# Refining a minibinder against a DNA repair methyltransferase

The target is methylated-DNA--[protein]-cysteine S-methyltransferase, which removes alkyl groups from damaged guanine. The site spans helices and loops, mixing aromatic and aliphatic side chains with lysines.

Target sequence: MKNLKMKGTEFQKKVWKEILLIPYGETRTYSEIALAIGNPAAIRAVANACGKNNIAIFIPCHRVVGKNNIGGYKWGLEKKIWLIELEKKVSKTHIQ

Starting binder, 72 residues: SKSLLEKFIEAQGESAKVTLALANDMDAFEEEAYKVYGDDEGQELIDFIKEISPEEIEESKEIFKEILEEDQ

Predicted complex (target, then binder):
């Protein structure tokens, strides 16, 4: 039944599952995601998979960054930075 | 052991309520955004989500649900 699931490749789905598990208010690097899915050499492929689906709420791709840079985002780097900082702020205040 | 949905909820904490509300409808999302993030930050998030086309939201929602269902 694998051939009936056309929303993404098996590789993309592995990447997205790992992104779903990044805690609110935290980030991971592309290399950390590549390692977590068992393919540590696939850093560029991980970055490409992130770039294909950039909605912040469901699949939080804004939480994946480069080691030395913020990385890309469909809605621009300002929105990416803003979302990262918002989540850090809310996470620290322990809103009830 | 734990499902992907359960792990997602644990990772997100209170923000999971906002994400799951968006999977339901925009009105539910707006209510939870204010409740969890407060008036100012909640409104900023709402404004951003409303800049995203409804088609993109639905596509991401379907991917989200598909990933969660496949893990079960």
């Amino acid at each position: 039944m694998k051939n009936l699931k056309m929303k993404g490749t098996e590789f993309q789905k592995k990447v997205w599952k790992e992104i779903l598990l990044i805690p609110y208010g935290e980030t991971r690097t592309y290399s950390e995601i590549a390692l977590a899915i068992g393919n540590p050499a696939a850093i560029r492929a991980v970055a490409n998979a992130c770039g294909k689906n950039n909605i912040a709420i469901f699949i939080p791709c804004h939480r994946v960054v480069g080691k030395n840079n913020i990385g890309g985002y469909k809605w621009g780097l300002e929105k990416k930075i803003w979302l990262i900082e918002l989540e850090k702020k809310v996470s620290k205040t322990h809103i009830q | 052991s734990k499902s992907l949905l359960e792990k997602f909820i644990e990772a997100q904490g209170e923000s999971a309520k906002v994400t799951l509300a968006l999977a339901n409808d925009m009105d539910a999302f707006e209510e939870e955004a204010y409740k969890v993030y407060g008036d100012d930050e909640g409104q900023e998030l709402i404004d951003f989500i409303k800049e995203i086309s409804p088609e993109e939201i639905e596509e991401s929602k379907e991917i989200f649900k598909e990933i969660l269902e496949e893990d079960q």

All structures and binding effects here come from computation rather than measurement. Mutations are always in the binder, and each variant is compared with the baseline, the best design so far.

## E44→R and K61→R

How do these mutations alter recognition of the target?

Result: Predicted recognition improves, and this variant becomes the baseline. In helix 4, R44 still lies against target W82 but loses the glutamate's hydrogen bond, while R61 keeps the contact with target F58. These contacts don't explain the gain.

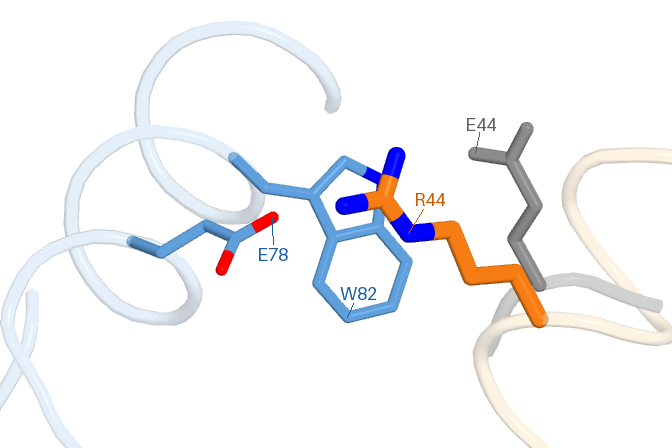
E44→R near target E78 and W82, with the old side chain gray, the new one orange and target residues blue. The close-ups each come from a single predicted structure, whose polar contacts are dashed; a bond that most other predictions lack is treated as absent in the text.

## A11→R and R61→F

Would this pair tighten or loosen the grip?

Result: Neither, by prediction, so the baseline stays. R11 adds a hydrogen bond to the backbone of target L21 and reaches target P23, while F61 still meets target F58. Extra contacts need not bring a benefit.

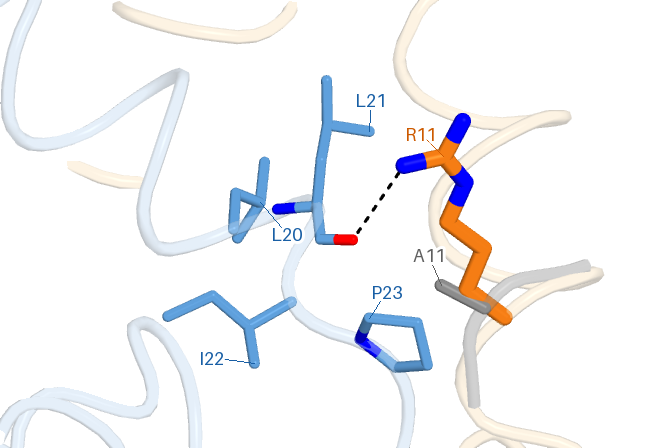
A11→R beside target L21 and P23.

## G13→L, E14→G, R44→E and I63→E

Would this variant outcompete the baseline?

Result: No, it is predicted to lose badly. E63 puts a charge against target W16 and I55, probably a costly place to shed water. E44 undoes an accepted mutation, and L13 and G14 only graze target I95 but may disturb the binder's loop.

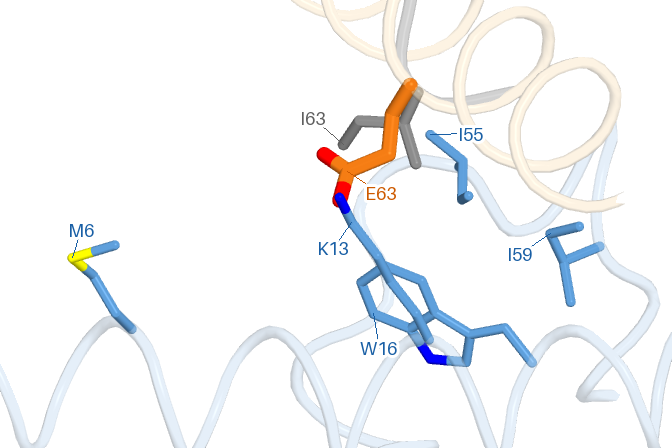
I63→E among target W16, I55 and I59.

## A11→M and Q12→W

Do these helix 1 mutations confer improved recognition?

Result: No; modelled recognition is essentially unaffected. M11 reaches target P23. W12 trades hydrogen bonds to target I22 and R63 for packing on target L20, P60 and R63, perhaps an even exchange.

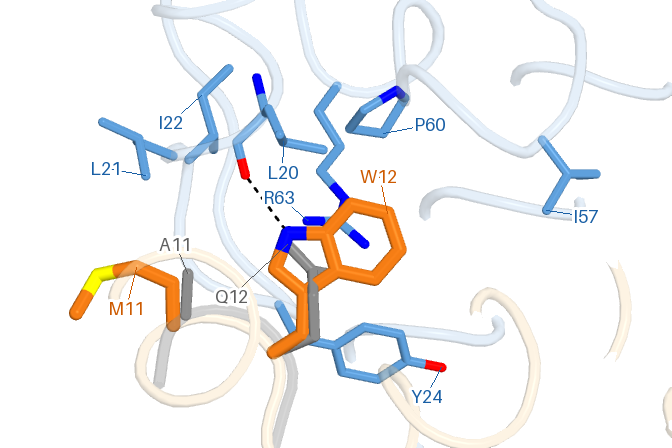
Q12→W and A11→M near target L20, L21, P60 and R63.

## K7→R and Q12→N

How does this pair alter recognition?

Result: Computed recognition improves, and both mutations join the baseline. R7 still rests on target L21. The shorter N12 keeps hydrogen bonds to target R63 and the L20 backbone, losing that to target I22. The contacts leave the improvement unexplained.

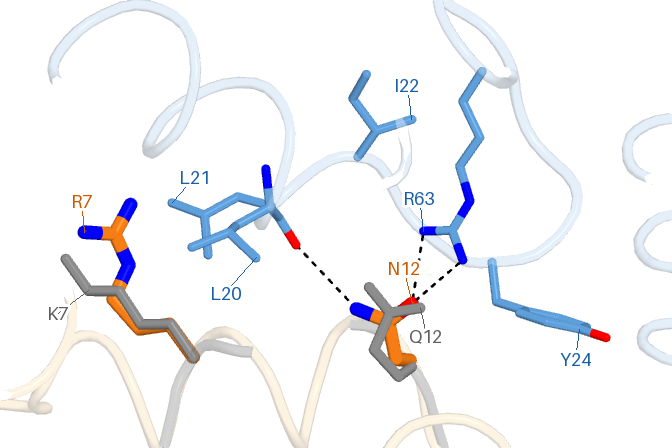
Q12→N and K7→R near target L20, L21, I22 and R63.

## N12→Q, L22→F, A23→I and I67→W

Would these mutations tighten or loosen the grip?

Result: Loosen it, the prediction says. Q12 regains the bond to target I22, and W67 spreads onto target K13, L20 and I59. However, F22 loses target I57, and binder I23, S60 and R61 leave target F58 as other residues move in. The added bulk may shift how the helices sit.

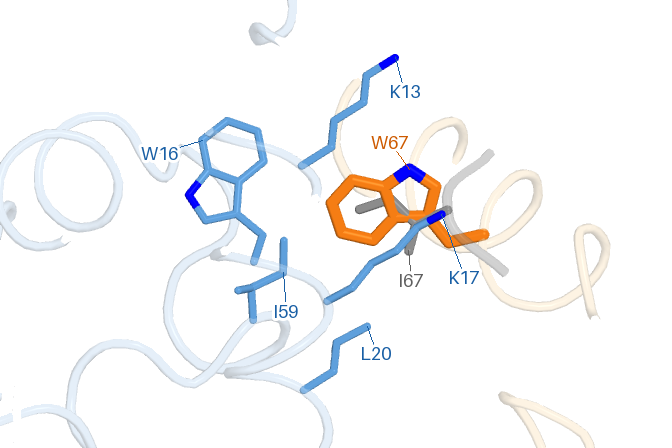
I67→W among target K13, W16, K17, L20 and I59.

## N12→R, T19→V, Y37→F and E62→M

Would this variant beat the baseline to the target?

Result: No, it is expected to lose by a wide margin. R12 gives up asparagine's hydrogen bonds and brings positive charge beside target R63, a likely source of repulsion. F37 lacks the hydroxyl that bonds to target Y24. V19 stays on target F58, and M62 makes no lasting contact.

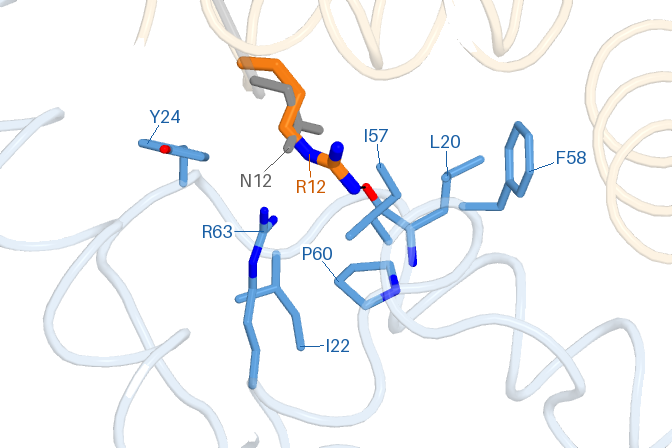
N12→R beside target L20 and R63.

## L4→M and E41→D

Does this pair confer better recognition?

Result: No; predicted recognition stays about level. M4 adds contact with target L20. D41 exchanges a hydrogen bond to target W82 for a salt bridge to target K89, while binder F48 loses target W82. Gains and losses may cancel.

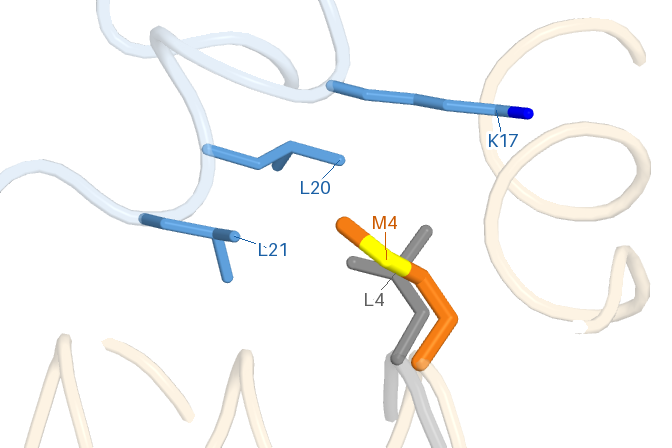
L4→M beside target K17, L20 and L21.

## E51→D and E66→D

How does shortening these acidic side chains alter recognition?

Result: Modelled recognition is about unchanged. The aspartates lose the salt bridges to target K79 and K13, respectively. Those pairings seem to contribute little, perhaps because water competes for the charges.

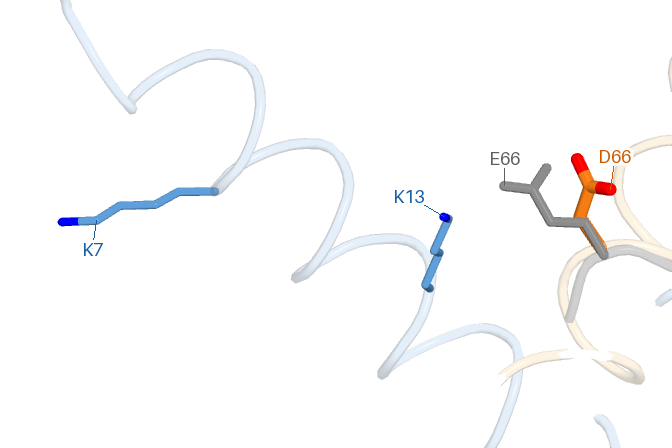
E66→D near target K7 and K13.

## L4→I and L22→V

Would these mutations strengthen or weaken the hold?

Result: Weaken it, by prediction. I4 keeps target K17 but loses target L21, while the smaller V22 still touches target I57 and F58. Binder E70 also loses its salt bridge to target K17. Both new residues branch near the backbone, which may suit these helices less well than leucine.

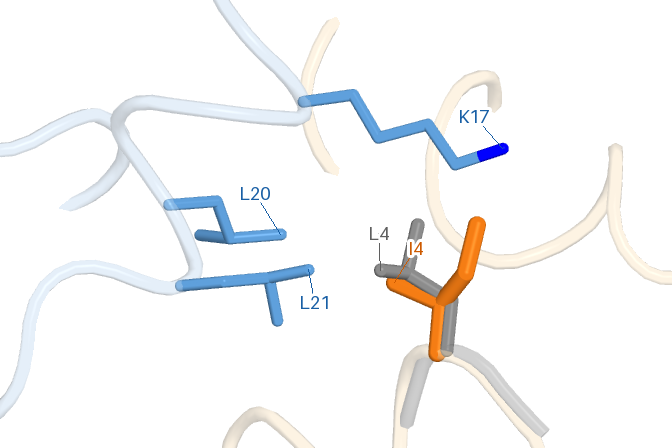
L4→I beside target K17, L20 and L21.

## F29→Y and L45→M

Would this variant outcompete the baseline?

Result: Plausibly not; they are predicted to be evenly matched. Y29 loses a faint contact with target I57, and M45 reaches target L83 as well as W82. Packing elsewhere is both gained and lost, with no apparent net benefit.

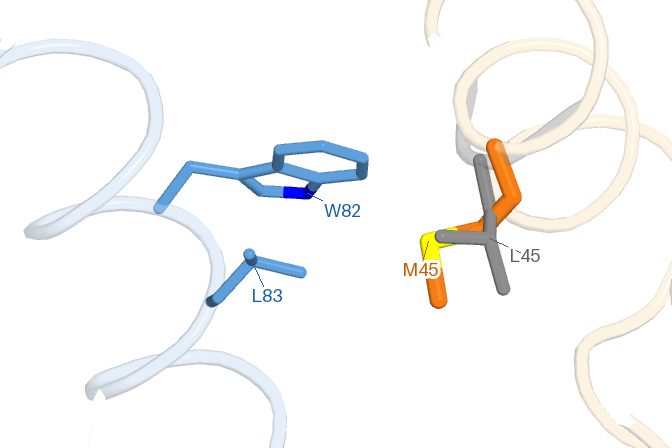
L45→M against target W82 and L83.

## L4→M, R7→K, E41→D and R44→P

Does this set improve recognition?

Result: No; computed recognition is much the same. M4, K7 and P44 keep their predecessors' partners, and D41 again pairs with target K89. Proline often disrupts helices, yet this combination tolerates it.

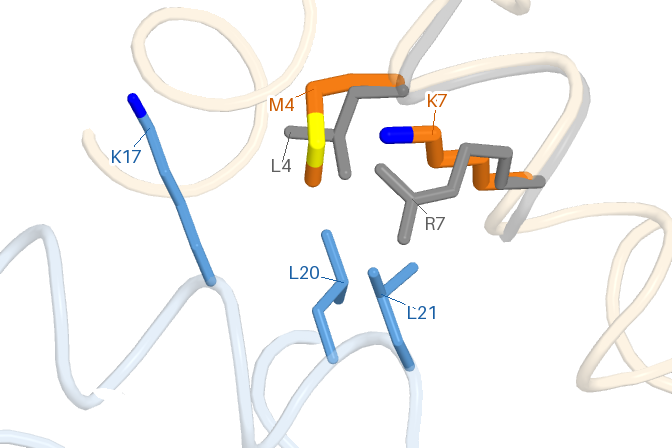
L4→M and R7→K near target K17, L20 and L21.

## A11→Y, F48→Y, F64→Y and E66→D

How do these mutations change recognition?

Result: Predicted recognition worsens. Y48 loses target W75 and Y64 loses target L20, suggesting that hydroxyls fit poorly in these nonpolar patches. Y11 keeps alanine's contacts, and D66 drops the salt bridge to target K13, a loss tolerated earlier.

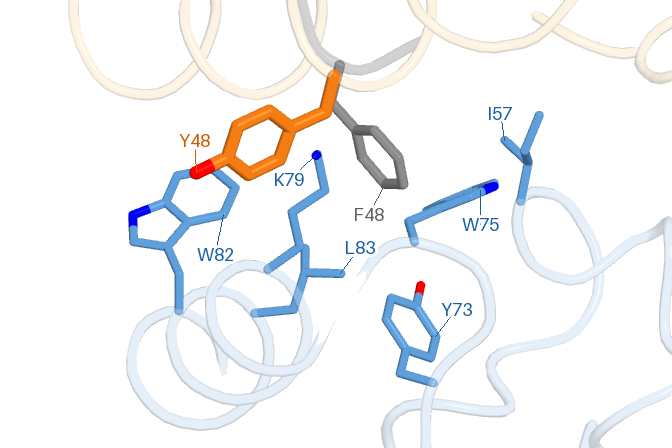
F48→Y among target W75, K79 and W82.

## L4→M, E14→P, S15→G and D40→E

Would this set tighten or loosen the grip?

Result: Tighten it, in the model, and all four mutations enter the baseline. Where E14 has no stable contact, P14 nestles against target Y24, V90 and H94, and may also stiffen the binder's loop. G15 only brushes target Y24, M4 keeps the same partners, and E40 stays off the target. Proline is a plausible cause, though no variant isolates it.

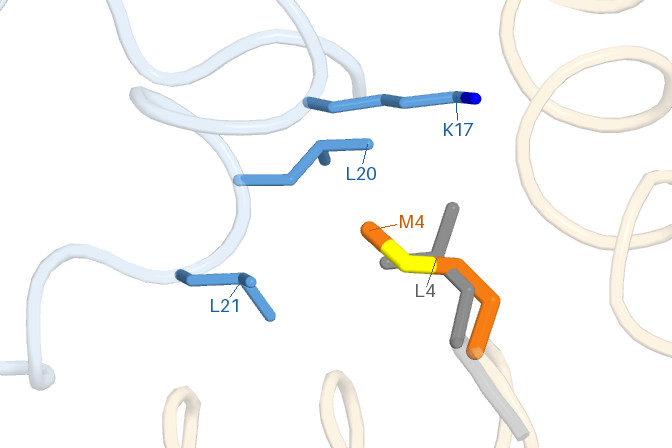
L4→M near target K17, L20 and L21.

## E41→D and S60→A

Would this variant win the target from the baseline?

Result: Plausibly not; their predicted binding is similar. D41 again swaps target W82 for K89. A60 adds target N54 to its contacts with I55 and F58, while binder I49 loses target I57. The serine hydroxyl appears dispensable.

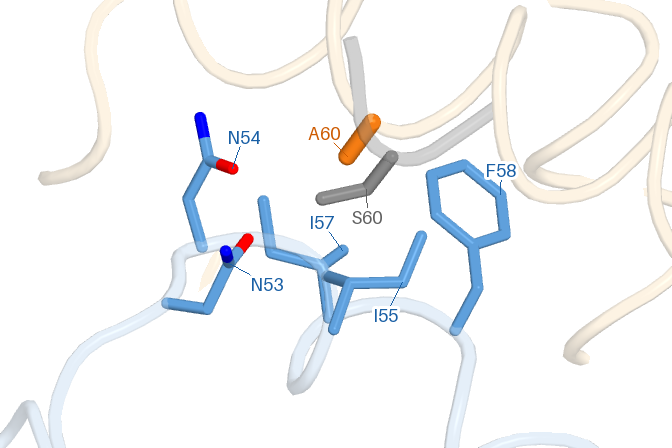
S60→A beside target N54, I55 and F58.

## R7→K, N12→Q, T19→I and E41→A

Do these mutations confer improved recognition?

Result: No, modelled recognition worsens. K7 and Q12 retain the existing contacts, and I19 adds target I57. A41 loses the hydrogen bond to target W82 and most contact with target L86, which may contribute to the decline.

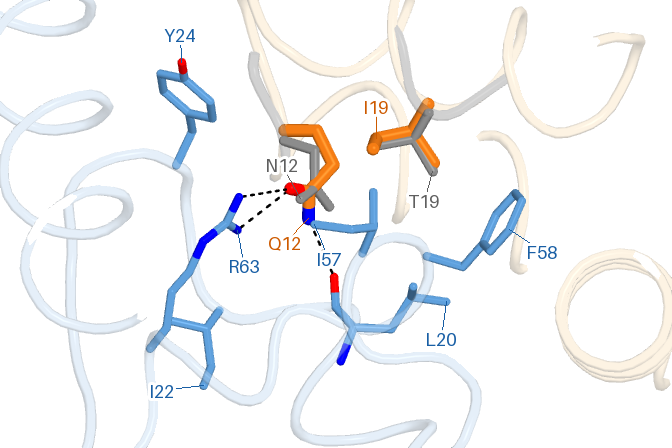
N12→Q and T19→I near target L20, I57, F58 and R63.

## What this target wants from a binder

The best design carries L4→M, K7→R, Q12→N, E14→P, S15→G, D40→E, E44→R and K61→R. It is predicted to bind far better than the starting design, with a confidently modelled interface.

Final sequence: SKSMLERFIEANGPGAKVTLALANDMDAFEEEAYKVYGDEEGQRLIDFIKEISPEEIEESREIFKEILEEDQ

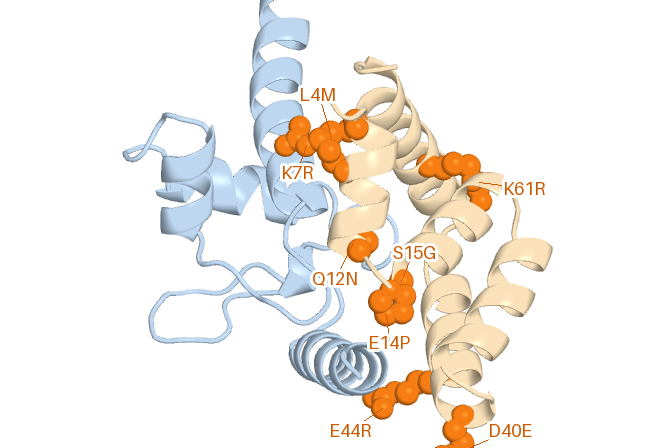
The final complex, with the target pale blue, the binder pale orange and mutated side chains as orange spheres.

The predictions favor a broad, closely fitted nonpolar face. Binder M4, F8 and A11 cover target L20 and L21; binder T19, L22 and F64 gather around target F58; binder I63 and I67 meet target W16; and binder F48 lies on target W75. Proline at binder position 14 extends this face to target Y24, V90 and H94.

Among polar residues, they favor a small amide at position 12 for target R63 and the L20 backbone, tyrosine at 37 for target Y24, and an acid at 41. The salt bridges from binder positions 51 and 66 seem less important, and enlarging position 11 shows no benefit.

They disfavor variants with positive charge at 12, negative charge at 63, tyrosines at 48 and 64, bulky aromatics at 22 and 67, or branching near the backbone at 4 and 22. Because every variant combines mutations, each of these preferences remains an inference.